Client: A methionine sits on a strand at this binder's site on an ACT domain protein from Blastomonas. What surrounds it?

Target sequence: MSCENWRFEVEAMIDPQSLLRVLGYFAQRSVVPDALQMRVGDDKMTISLTVSDLARAHALIVAAKLEQIVLVQSVRLDELEQTERERAAA

Starting binder: MSKEKVEQGLKIRFGKLYMIIEFNKDKPFSVFDPEFWEELRKVNDEVFKEYEEEKKKKEEEKKKEQ

Predicted complex (target, then binder):
């Protein structure tokens, strides 16, 4: 049952379709995020998703597939610290 | 100043140039619901309406600088 928590940081072209395509991919993979935050900046938009209990291999596949979306400029995948969960689970 | 839409364990908060969605772990297929996607699209359109207005303001200011 050892899965990790992740943050996907997506930078995309400012387009109404960017959010829909990114979230749609997660839905297509049956991955329900914990939260999604989107902000429209000057020249790009950012979409941040947090995902719980996702195996590392699966998270890497998702990140790679997100990069293939034509509106997506970059994807950063960060593992969230396990310390908070380890303290609680002991 | 900010708006919120809530359906059974799903919250969408949005405002000027931003949106925040909190998902419910017990509804794995709720994001495939056509009504969810229609509401999301409406919120998304409102956020991008603000962007288009800001873009027009910047273009007018750029003309004045030239």

Consultant: That is the target's M38, on a strand beside a helix bearing L19, L20 and L23. The 66-residue minibinder pairs a strand with the target's and lays a helix alongside. All structures and binding effects here are computed, not measured.

Client: Binder residues Y18, M19 and I20 rest against target R39, L19/M38 and Q37, respectively. Does Y18L/M19S/I20E reduce the hold?

Consultant: Yes, the predicted hold is greatly reduced. S19 keeps the backbone hydrogen bond to target M38 but loses target L19, L18 only grazes the strand, and E20 still meets target Q37. Lost nonpolar cover is a plausible cause, though the three substitutions cannot be separated.

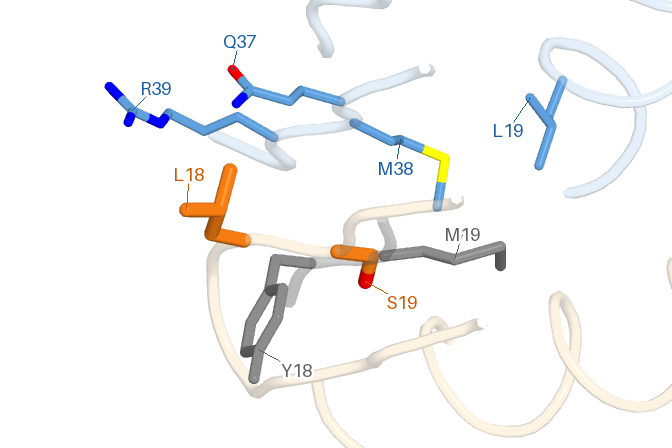
M19S and Y18L near target L19, Q37, M38 and R39, with old side chains gray, new ones orange and target residues blue. Only one of the repeated predictions is pictured each time, with dashes for its possible hydrogen bonds; the discussion ignores those that don't recur across predictions.

Client: Binder L17 touches target V40, F32 touches target A27, and N24 has no steady partner. Would L17R/N24F/F32L compromise the hold?

Consultant: Unlikely; the predicted hold stays about the same. R17 adds a salt bridge to target D42 and a hydrogen bond to target G41, while L32 largely leaves target A27 and F24 finds no partner. Gains and losses may cancel, or all may be minor.

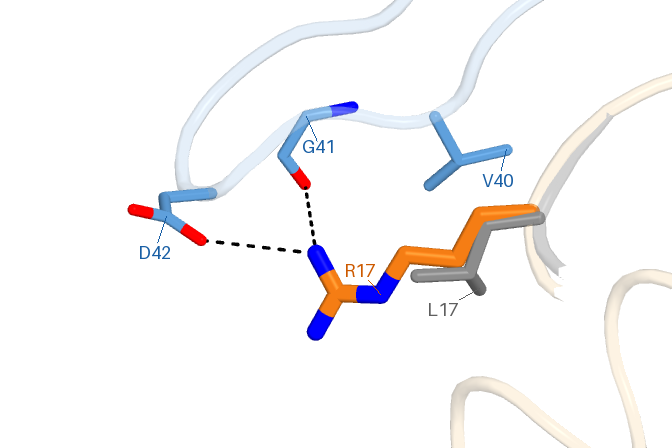
L17R beside target V40, G41 and D42.

Client: Binder M19 covers target L19 and M38, F23 lies against target L23 and V32 through A35, and K58 grazes target D42. Is binding worse or better with M19K/F23M/K58N?

Consultant: Far worse, by prediction. No reliable pose emerges, so the new contacts are unknown. A charge in a greasy site and the loss of a broad ring are both suspects.

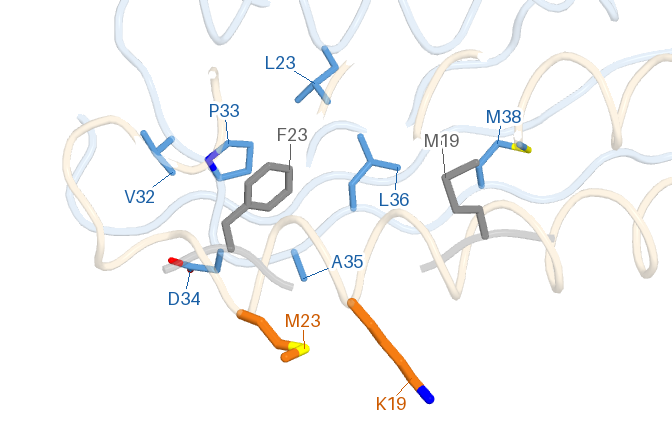
F23M and M19K laid onto the earlier pose, near target L23, V32 through L36, and M38.

Client: Binder Y18 leans on target R39, and F48 on target I14, D15, P16 and M45. Is the Y18A/F48V variant worth pursuing?

Consultant: No, it is predicted to bind worse. Both smaller side chains barely reach the target, probably leaving too little surface in contact.

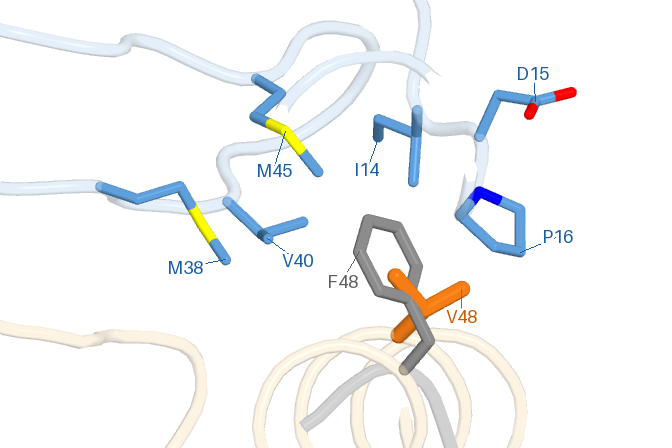
F48V near target I14, D15, P16 and M45.

Client: Binder I21 meets target L36 through side chain and backbone, and F48 covers that same patch around target P16. Is binding lost with I21L/F48L?

Consultant: No, it is essentially preserved in the model. L21 keeps both interactions, and L48 still reaches target P16 and M45. Leucine seems large enough to stand in for the ring.

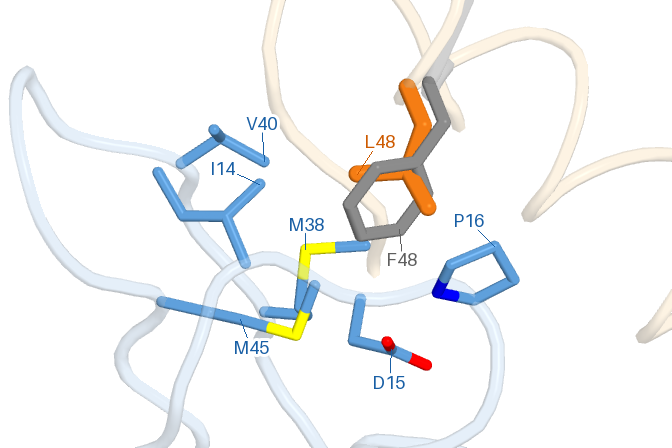
F48L near target I14, P16 and M45.

Client: Binder L17 contacts target V40, Y18 target R39, and W37 target L20, L23 and G24. Does L17I/Y18I/W37Y weaken or strengthen the grip?

Consultant: It weakens the computed grip. The isoleucines keep their partners, but Y37 only brushes target L20. Glycine has no side chain, so target G24 leaves a hollow that tryptophan may fill better than tyrosine.

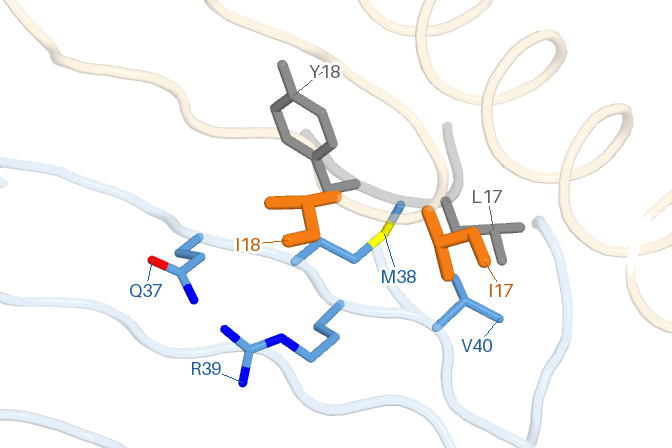
L17I and Y18I along target Q37 through V40.

Client: Binder M19 sits on target L19 and M38, I21 on target L36, and N24 is free. Does M19F/I21F/N24I loosen the hold?

Consultant: Yes, the modelled hold is reduced. F19 additionally reaches target L36, but F21 keeps only its backbone bond, I24 stays free, and binder F23 loses target L23 and V32. Two more rings may crowd the strand.

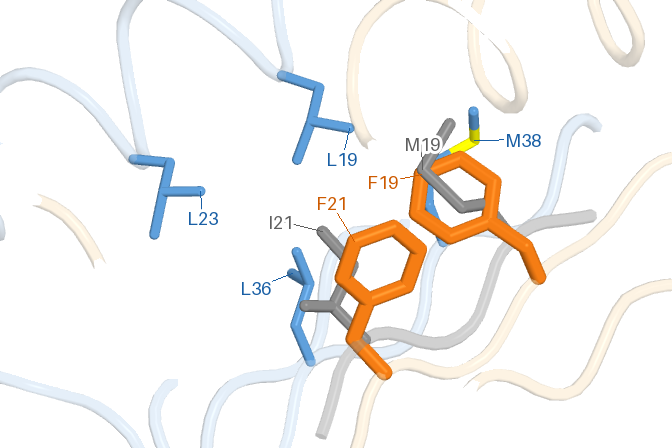
M19F and I21F near target L19, L23, L36 and M38.

Client: Binder I20 touches target Q37, F32 target A27, and F48 the patch around target P16. Would I20H/F32Y/F48L compromise binding?

Consultant: Unlikely; predicted binding is much the same. H20 hydrogen-bonds to target Q37, Y32 has no steady contact, and L48 meets target P16, V40 and M45. Again, an added polar bond brings no net gain.

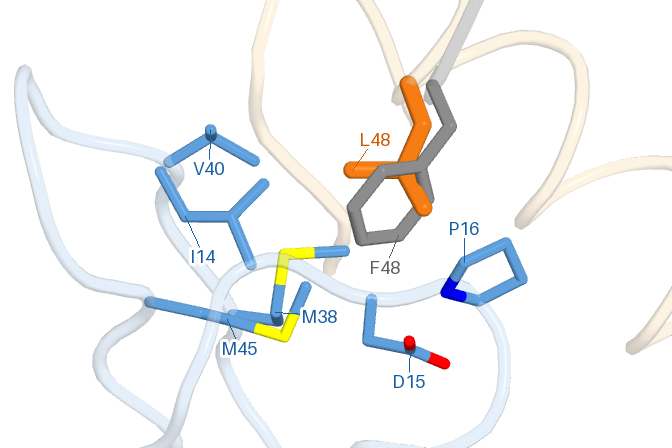
F48L near target P16, V40 and M45.

Client: Binder E22 grazes target D34, V47 grazes target M38 and V40, and F32 rests on target A27. Is E22H/F32D/V47A worse or better?

Consultant: Worse, in the prediction. H22 remains marginal, and D32 and A47 have no steady partners. Position 32 has lost contact before without a net penalty, so aspartate's charge or the other substitutions may be responsible.

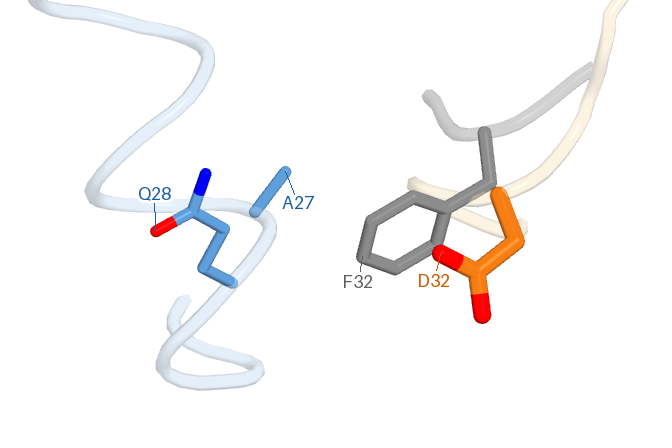
F32D near target A27 and Q28.

Client: Binder M19 contacts target L19 and M38, while P28 has no steady contact. Is M19I/P28K worth pursuing?

Consultant: Yes, it is predicted to bind better and becomes the best design so far, replacing the start. I19 holds target M38 but loses target L19, and K28 grazes target V32. The contacts don't explain the gain. Isoleucine favors strands and proline disrupts them, so either substitution might steady the binder's sheet.

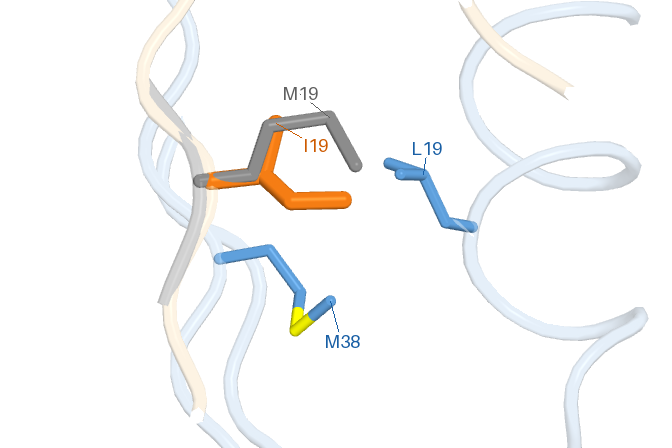
M19I beside target L19 and M38.

Client: On that new background, binder Y18 meets target R39, F23 spans target L23 and V32 through A35, and K27 is free. Is binding lost with Y18A/F23K/K27Q?

Consultant: Yes, predicted binding declines. A18 still touches target R39, and Q27 stays free. K23 keeps the backbone bond to target D34 and adds a salt bridge there, which probably cannot repay the ring's lost packing.

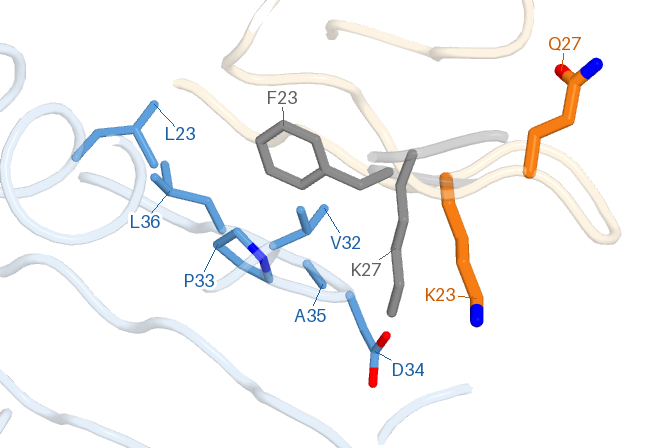
F23K and K27Q, with target L23 and V32 through L36.

Client: Binder Y18 lies on target R39, K28 grazes target V32, and V47 grazes target M38 and V40. Does Y18M/K28M/V47F weaken or strengthen the grip?

Consultant: The modelled grip weakens. M18 retains target R39, M28 loses contact, and F47 presses on target M38 and V40. However, binder L17 loses its packing on target V40 and F48 loses target I14, so the new ring may displace its neighbors.

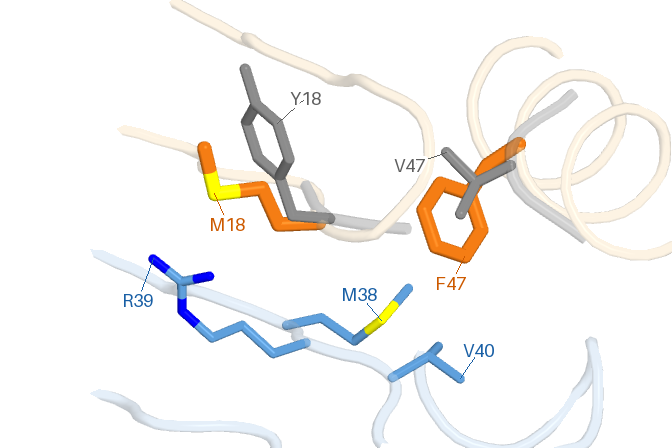
Y18M and V47F near target M38, R39 and V40.

Client: Binder L40 touches target L20, F32 now touches target S30, and K27 is free. Does K27G/F32I/L40Y reduce the hold?

Consultant: Yes, the computed hold drops sharply. Y40 adds target L19 and a hydrogen bond to target L20's backbone, G27 grazes target V32, and I32 loses contact. Meanwhile, binder F23 loses target L23 and A35, and W37 loses target G24. Tyrosine may wedge the helices apart, or glycine may loosen the sheet.

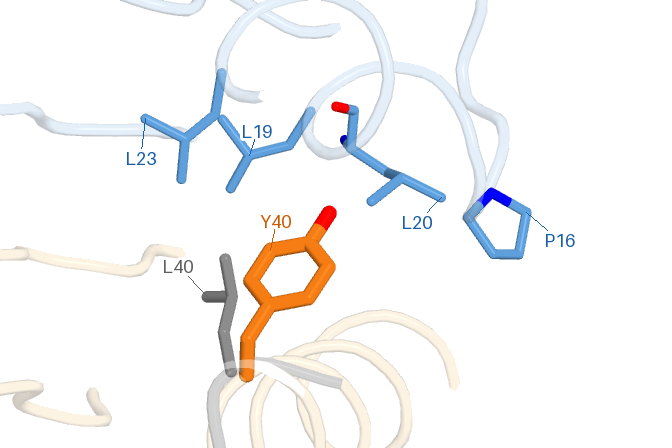
L40Y near target P16, L19, L20 and L23.

Client: Binder L17 and Y18 contact target V40 and R39, and E22 skims target D34. Would L17I/Y18Q/E22A compromise the hold?

Consultant: Yes, the predicted hold weakens. Those contacts persist and Q18 adds a hydrogen bond to target Q37, so they offer no explanation. Every variant replacing Y18 up to here fares worse, hinting that its ring suits this arginine, but none changes it alone.

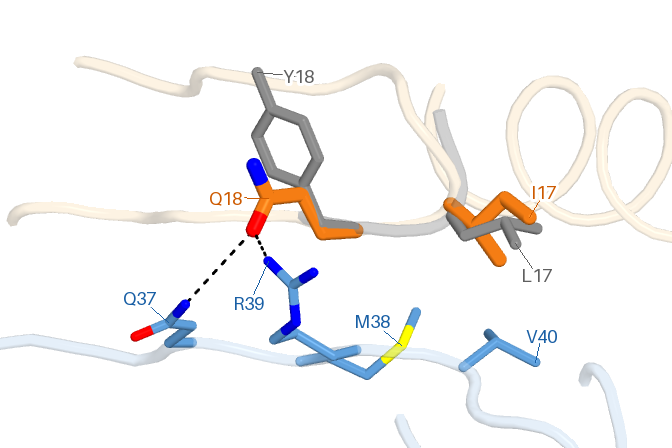
L17I and Y18Q along target Q37 through V40.

Client: Binder V31 touches target A27 and V32, and E7 has no steady partner. Is binding worse or better with E7T/V31A?

Consultant: Neither; it is computed to be about unchanged. A31 keeps only target V32, and T7 stays free. The contact with target A27 appears dispensable.

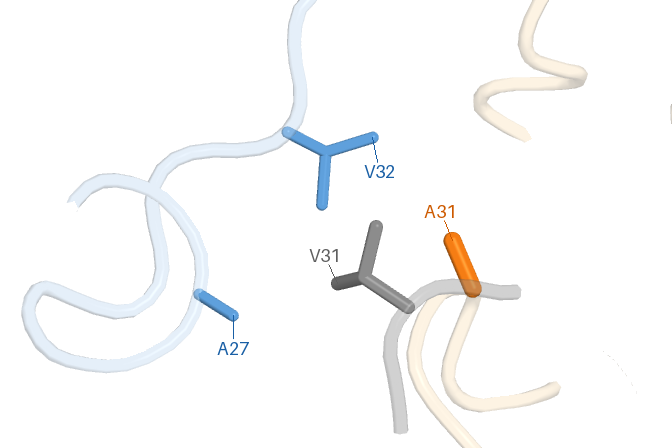
V31A near target A27 and V32.

Client: Binder L17 meets target V40 through side chain and backbone, and Y51 covers target I14 and V40. Is L17G/Y51H worth pursuing?

Consultant: Not for binding, which is predicted to stay level. G17 keeps the backbone bond, H51 keeps target V40, and binder F48 now reaches it too, perhaps compensating.

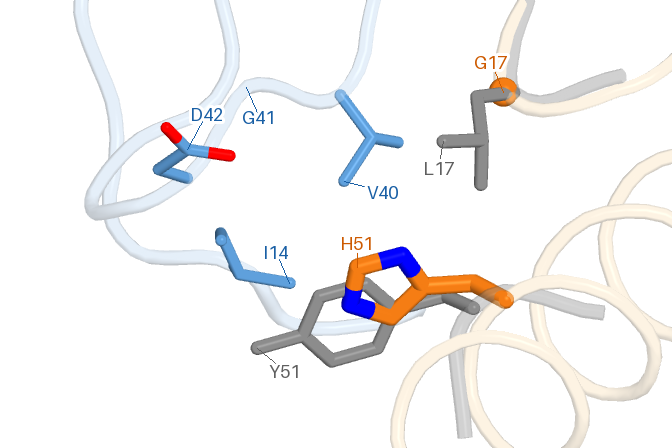
Y51H and L17G near target I14, V40, G41 and D42.

Client: Binder S30 grazes target V32, F48 covers target I14 through P16 and M45, and Y51 covers target I14 and V40. Is binding lost with S30L/F48L/Y51H?

Consultant: No, predicted binding improves, making this the best design so far. L48 meets target P16 and V40, H51 meets target V40, and L30 has no steady contact. The pose also shifts: binder Q8 and L10 take over the backbone bonds to target V40 and M38, while L17 and Y18 lose their contacts. A different binder strand now pairs with the target, which may explain the gain. F48L and Y51H each appear in earlier neutral variants, but S30L is never tested alone, so no single substitution earns the credit.

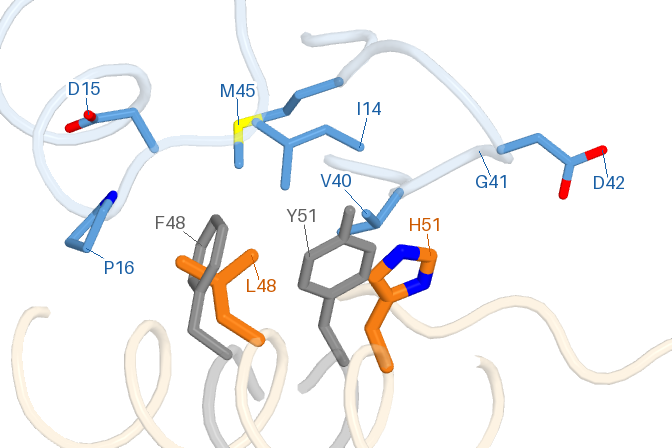
F48L and Y51H near target I14, P16, V40 and M45.

Client: In that pose, binder Q8 bonds to target V40's backbone, and L10 lies against target L19 and M38. Does Q8M/L10W weaken or strengthen the grip?

Consultant: It greatly weakens the predicted grip, and no dependable pose remains. Tryptophan may be too bulky for leucine's place, although Q8M could contribute.

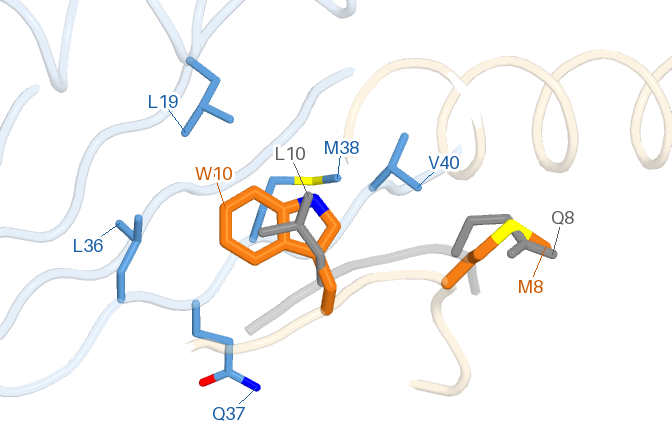
L10W and Q8M near target L19, L36, Q37, M38 and V40.

Client: Which design is best overall?

Consultant: The one carrying M19I/P28K/S30L/F48L/Y51H. It is predicted to bind better than the start, with a confidently modelled interface.

Final sequence: MSKEKVEQGLKIRFGKLYIIIEFNKDKKFLVFDPEFWEELRKVNDEVLKEHEEEKKKKEEEKKKEQ

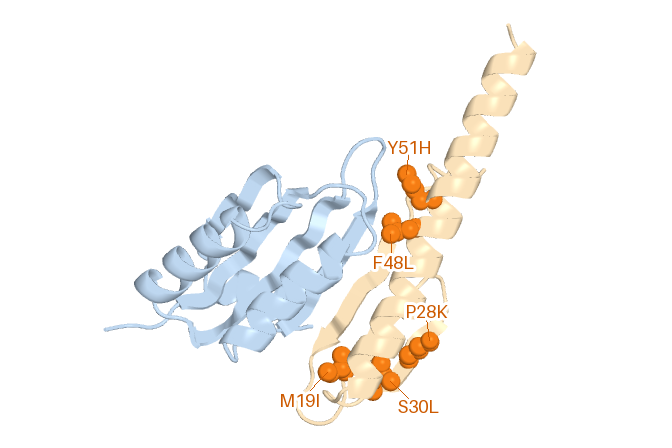
The final complex, with target pale blue, binder pale orange and side chains differing from the start as orange spheres.

Client: What does this target want from a binder?

Consultant: The predictions favor a strand making backbone hydrogen bonds to target D34, L36, M38 and V40, supplied here by binder F14, I12, L10 and Q8. Both poses put medium-sized nonpolar side chains against target M38 and L36, now binder L10 and I12, and a phenylalanine against target L23 and V32 through A35, now F14.

On the binder's helix, they favor W37 over target L23 and G24, and L40 against target L20. N44 bonds to target P16's backbone, while L48 and H51 suffice near target V40.

They argue against charged or small polar residues at the strand's nonpolar sites, extra rings in the middle of the interface, and trading packing for salt bridges or side-chain hydrogen bonds. Because the substitutions come in groups, each preference remains an inference.